Interviewer: At the heart of this site is a leucine on one of the target's helices, with greasy binder side chains gathered around it. The target is an ATP-binding protein from Kineosporia, possibly just one domain of it, and the binder is a 63-residue minibinder.

The target sequence: MKDIPSRIPRHPHGLWTLADLAELAPVREQLGGLCRREPPVVLPPDSPVMAEPRRRVELVCTELVGNALRHGRPPVRVELASTATHWLITVQDAAPQEHPVLGSPVAEQIGGRGLAIVLALSSQAGWYVEGPSKTVWAEIPDLPPEELLRRLKLSSA

The starting design: SASIDITDPEELIEKIEKLIERTENENIREILEGLKDFMEDYYDDDIFELVADFVILFEKLIQ

How do they meet?

Designer: That leucine is the target's Leu59, and the binder covers it with Phe38 from its second helix and Leu50 and Phe54 from its third. Around the edge, the binder's acidic side chains pair with the target's Arg28, Arg70 and Arg113. All the structures and outcomes here are computed, and nothing has been measured in a lab.

Interviewer: The first step is Leu35Met. What happens?

Designer: By the model, the chance of binding is about the same. On the binder's second helix, methionine rests against the target's Ile117 just as leucine does, so either greasy side chain seems to serve. The starting design remains the current lead.

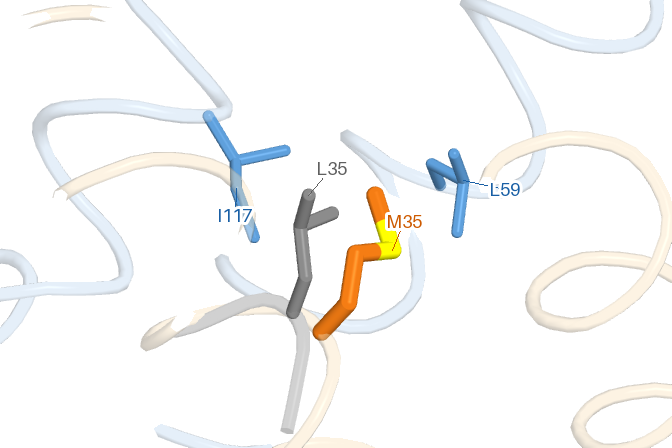
Leu35Met near the target's Leu59 and Ile117, with the old side chain gray, the new one orange and target residues blue. In every panel, a dashed line is a polar contact in that particular model; the description keeps to bonds found in a majority of the models.

Interviewer: What about Ile31Val, Glu33Gln, Tyr42Val and Phe58Arg together?

Designer: That variant is less likely to bind, by the model, and has no reliable placement on the target. In the current lead, Ile31 touches the target's Ala116, Glu33 forms a salt bridge with its Arg113, and Phe58 lies on its Leu152. Tyr42, in a binder loop, spreads over the target's Leu21, Leu24, Thr62 and Gly66 and hydrogen-bonds to Arg70. Valine has neither that reach nor a hydroxyl, but no single change can be blamed.

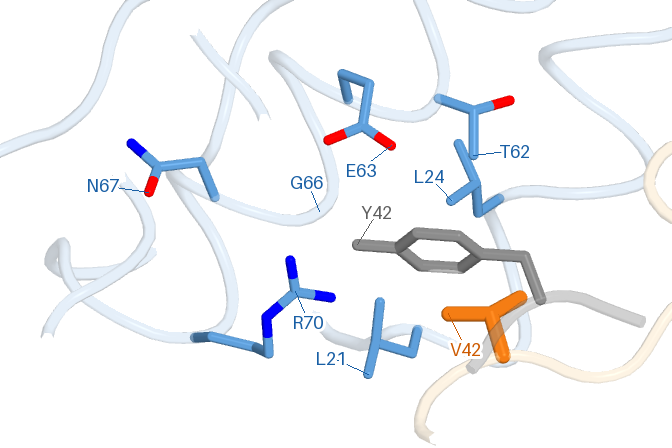
Tyr42Val with target residues including Leu21, Leu24, Thr62, Gly66 and Arg70.

Interviewer: And Glu30Tyr, Tyr42Met, Ile47Tyr and Asp53Ala?

Designer: The model rates this set less likely to bind and cannot settle on a pose. The binder's Glu30, Ile47 and Asp53 only graze the target in the current lead. That makes the loss of the Tyr42 ring a reasonable suspect, though the new tyrosines could also be hard to accommodate.

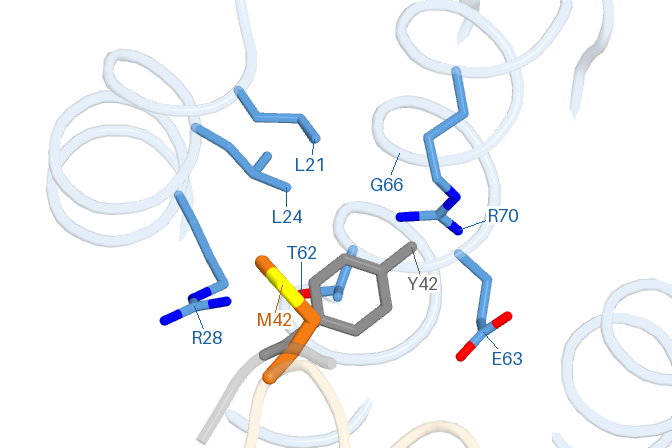
Tyr42Met with target residues including Leu21, Leu24, Thr62 and Arg70.

Interviewer: How does Phe54Glu fare alone?

Designer: Binding becomes less likely, by the model, with no dependable pose. The binder's Phe54 sits against the target's Met50, Leu59 and Leu121. Glutamate would bring a charge among those nonpolar side chains, probably giving up water with nothing to pair with in return.

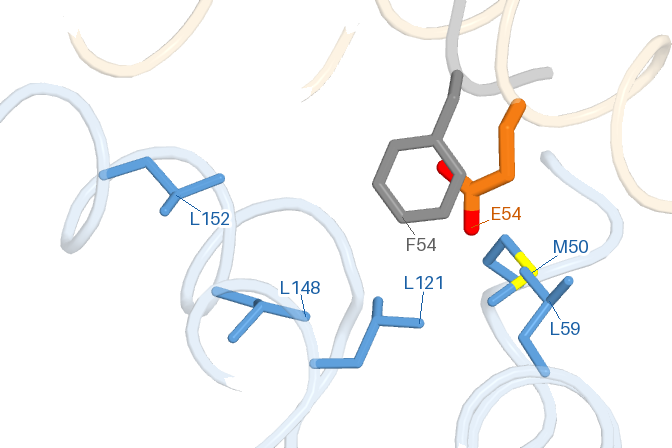
Phe54Glu with the target's Met50, Leu59, Leu121, Leu148 and Leu152.

Interviewer: The next step combines Asn25Asp, Ile28Leu, Glu49Asp and Asp53Lys.

Designer: It comes out less likely to bind, and the model is unsure where it sits. The binder's Asn25, in a loop, originally touches the target's Ser156, and Asp53 brushes its Val49 and Met50. The binder's Ile28 and Glu49 have no lasting contact with the target. These sparse contacts don't explain the result.

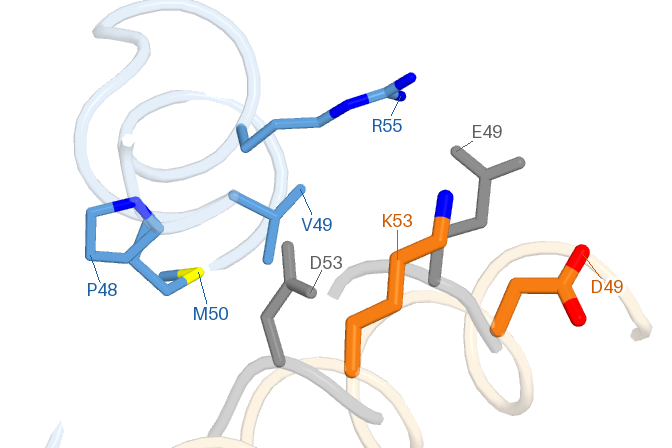
Asp53Lys and Glu49Asp with the target's Pro48, Val49, Met50 and Arg55.

Interviewer: What comes of Glu33Leu, Asp44Ser, Phe54Met and Leu57Lys?

Designer: A lower modelled chance of binding, with no trustworthy pose. The changes remove the acids that pair with the target's Arg113 and Arg28, take the ring away from its Leu59, and put a charge near its Leu149. Any of these could contribute.

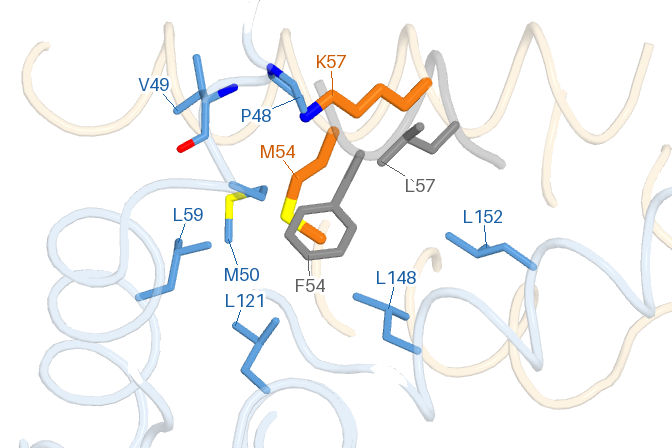
Phe54Met and Leu57Lys with target residues including Met50, Leu59, Leu121 and Leu152.

Interviewer: And Phe54Trp?

Designer: The model finds it about as likely to bind as the current lead, which stays. Tryptophan keeps the contacts with the target's Met50, Leu59 and Leu121, and the binder's Ile31 picks up the target's Ile117. The patch apparently accepts a larger aromatic ring without rewarding it.

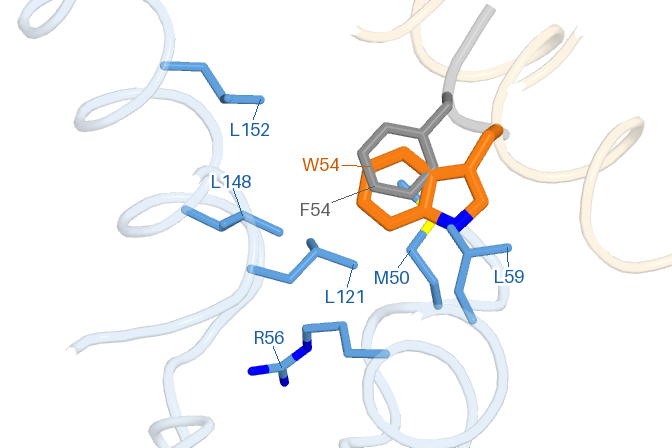
Phe54Trp with target residues including Met50, Arg56, Leu59 and Leu121.

Interviewer: Take Glu33Asp, Leu35Lys, Asp44Glu and Leu50Ala.

Designer: Those leave the design far less likely to bind, by the model, and its position is uncertain. The acid swaps keep their charge but alter their reach toward the target's Arg113 and Arg28. Lysine puts a charge where leucine meets the target's Ile117, and alanine withdraws most of the side chain lying on its Arg55 and Leu59. Lost hydrophobic packing is a plausible cause, though untested on its own.

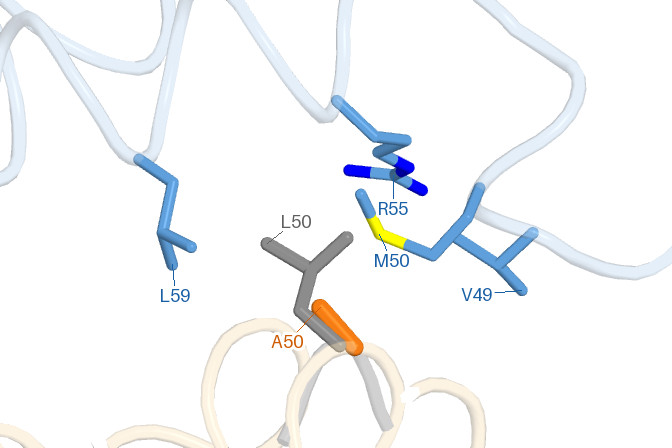
Leu50Ala, with the variant laid onto the earlier design's pose, beside the target's Val49, Met50, Arg55 and Leu59.

Interviewer: What does Asn25Arg do?

Designer: It makes the design far more likely to bind, by the model, and this becomes the current lead. Where asparagine just touches the target's Ser156, arginine hydrogen-bonds to the backbone of Leu152 and Ser155, also bonds to the Ser155 side chain, and rests on Ala157. Its length and hydrogen-bond donors seem to suit the exposed carbonyls at the end of that target helix. Elsewhere, the binder's Ile31 gains the target's Ala120, Leu50 gains its Glu58, and Phe54 trades its Met50 for Ala51.

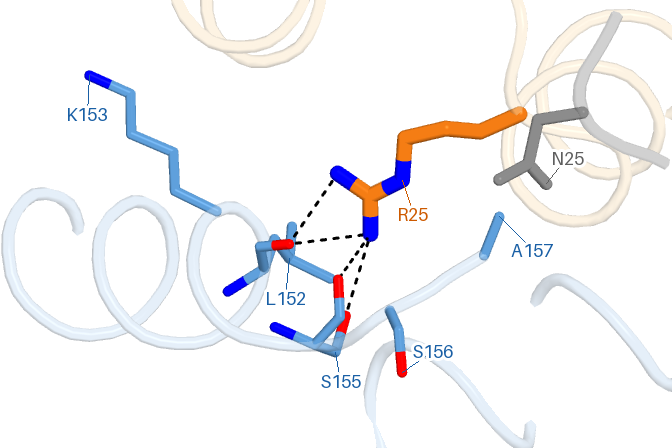
Asn25Arg with the target's Leu152, Lys153, Ser155, Ser156 and Ala157.

Interviewer: On that background, what about Phe54Leu?

Designer: The predicted likelihood of binding drops sharply. Phenylalanine here contacts the target's Ala51, Arg55, Arg56, Leu59 and Leu121, while leucine meets only Met50. The binder also loses the bond from Arg25 to the target's Ser155 and the salt bridge from Asp46 to its Arg28. Since tryptophan is tolerated in the earlier design, I infer that this spot needs a broad aromatic side chain and that greasiness alone is insufficient.

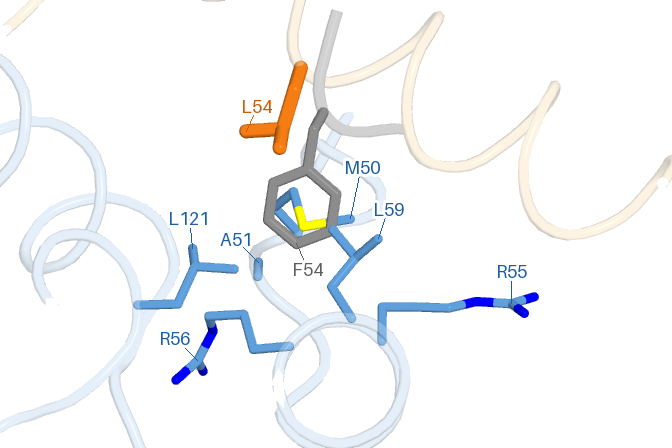
Phe54Leu with the target's Met50, Ala51, Arg55, Arg56, Leu59 and Leu121.

Interviewer: How about Gly34Ala?

Designer: The odds of binding hardly move in the model, so the current lead holds. Glycine on the binder's second helix scarcely reaches the target's Arg113 and Ile117, and alanine's methyl group settles against both. There is room for it, but an added contact need not bring an advantage.

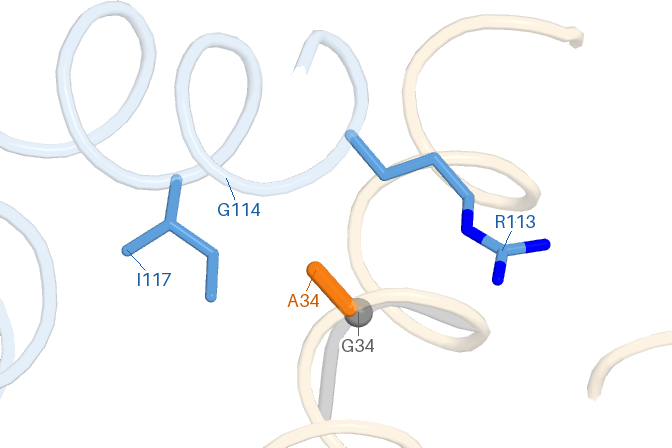
Gly34Ala with the target's Arg113, Gly114 and Ile117.

Interviewer: And Ile56Trp?

Designer: Less likely to bind, the model says. Ile56, on the binder's third helix, touches Met50 in a target loop. Tryptophan keeps that and adds the target's Pro48, and Tyr42 gains packing on its Arg70, but the binder's Lys60 loses Met50. The bulky ring may displace its neighbour, although the contacts give no firm explanation.

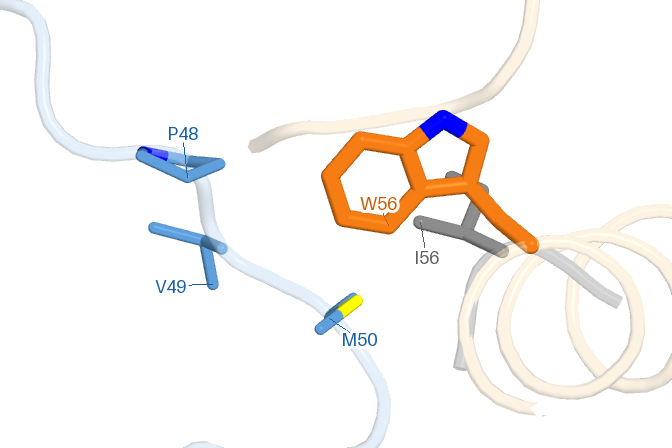
Ile56Trp with the target's Pro48, Val49 and Met50.

Interviewer: Then come Glu26Gln, Phe38Val, Asp46Glu and Leu61Val.

Designer: Together they are more likely to bind, by the model, and all are carried into the current lead. Gln26 loses glutamate's faint touch on the target's Ala157. Val38 keeps the target's Leu59 but gives up Thr62 and Glu63. Glu46 keeps the salt bridge to the target's Arg28, drops the one to Arg55, and sits near the like charge of Glu29 instead of Glu58. Val61 holds the target's Leu149 and Leu152 but releases Lys153, while the binder's Leu57 gains Leu152. Smaller side chains may let the helices seat better, but these mostly lost contacts don't explain the gain, and no one change earns the credit.

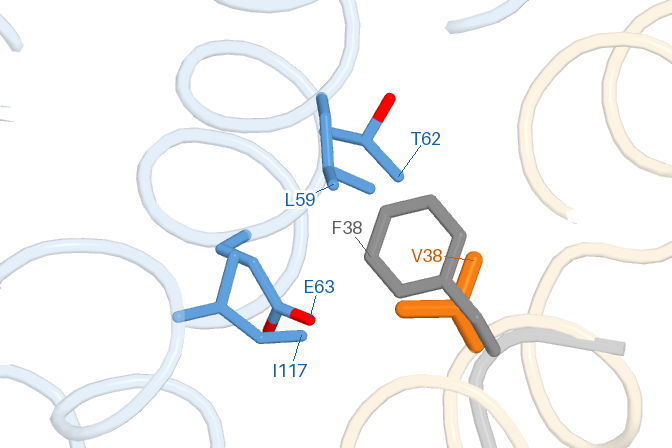
Phe38Val with the target's Leu59, Thr62, Glu63 and Ile117.

Interviewer: What follows from Ile47His?

Designer: By the model, binding is much less likely. Isoleucine, early in the binder's third helix, lies against the target's Arg28. Histidine instead meets the target's Thr62 and hydrogen-bonds to Glu63. Meanwhile the binder's Val38 loses the target's Leu59, and Tyr42 loses its Thr62 and Gly66. The new polar bond seems to come at the expense of the surrounding packing.

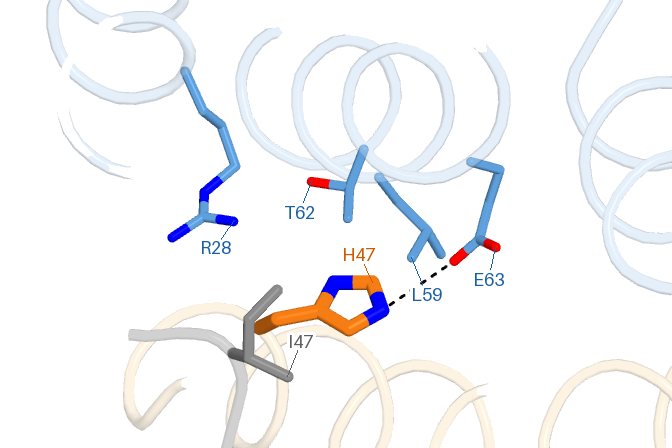
Ile47His with the target's Arg28, Leu59, Thr62 and Glu63.

Interviewer: What about Leu50Val, Asp53Phe, Leu57Ile and Phe58Tyr?

Designer: This variant is far less likely to bind in the model, and the binder shifts on the target. Val50 leaves the target's Arg55, Glu58 and Leu59 for Met50, Ile117 and Leu121. Phe53 spreads across the target's Met50 loop and reaches Leu121 and Leu148, but lacks aspartate's hydrogen bond to the Ala51 backbone. Ile57 retains only the target's Leu149, and Tyr58 comes off its Leu152. The binder's second helix slides too, with Leu35 leaving the target's Ile117. The new ring may pull things out of register, though the changes can't be separated.

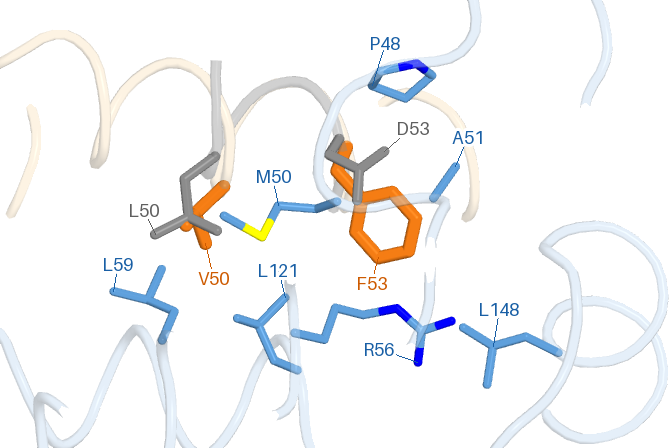
Asp53Phe and Leu50Val, with the old binder laid onto the new pose, near target residues including Met50, Ala51, Leu59 and Leu121.

Interviewer: And Asp5Tyr?

Designer: It is essentially no more or less likely to bind, by the model, and is not kept. Neither side chain in this binder loop makes a lasting contact with the target, which fits the unchanged prediction.

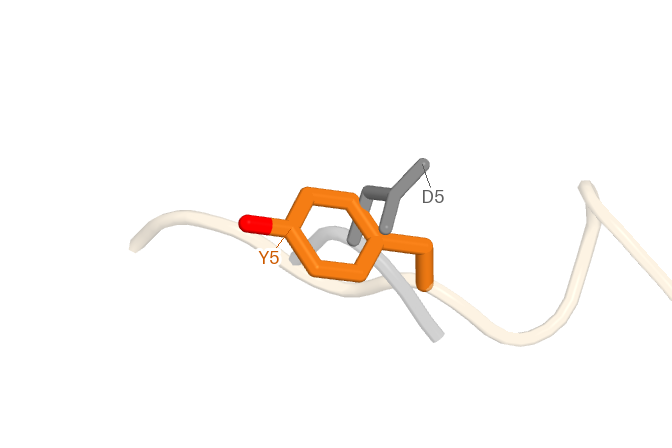
Asp5Tyr, with no target residue close enough to be drawn.

Interviewer: Which design comes out best overall?

Designer: The one carrying Asn25Arg, Glu26Gln, Phe38Val, Asp46Glu and Leu61Val. The model places it confidently and rates it far more likely to bind than the start.

Its sequence: SASIDITDPEELIEKIEKLIERTERQNIREILEGLKDVMEDYYDDEIFELVADFVILFEKVIQ

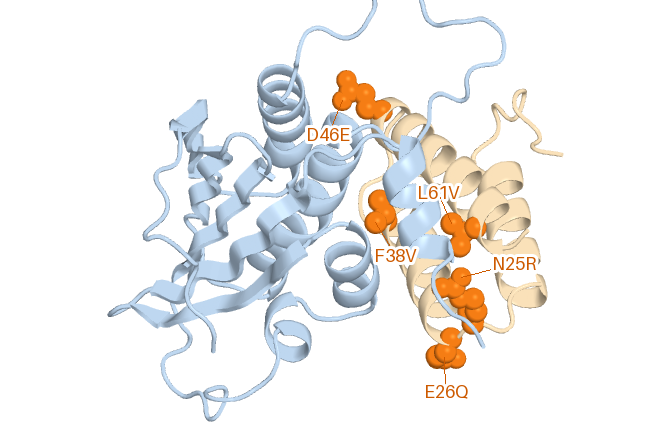
The whole final complex, with the target pale blue, the binder pale orange and the side chains that differ from the start as orange spheres.

Interviewer: So what does this target want from a binder?

Designer: The predictions favor a large aromatic side chain at binder position 54, against the target's Leu59 and Leu121, and an arginine at 25 that reaches the backbone of its Leu152. The best design surrounds these with nonpolar side chains: Val38 and Leu50 on the target's Leu59, Ile31 and Leu35 along its Ala116 to Ala120 stretch, and Leu57, Phe58 and Val61 on its Leu152. The binder's Tyr42 covers the patch by the target's Leu21 and Thr62, and Ile47 lies on its Arg28. At the rim, the binder's Asp37 pairs with the target's Arg113, Asp41 with Arg70, and Asp44 and Glu46 with Arg28. Most of these supporting positions are never changed alone, so their individual worth is less certain.

The predictions argue against glutamate or leucine at binder position 54, histidine at 47 and tryptophan at 56, and more broadly against new contacts that cost the packing already in place.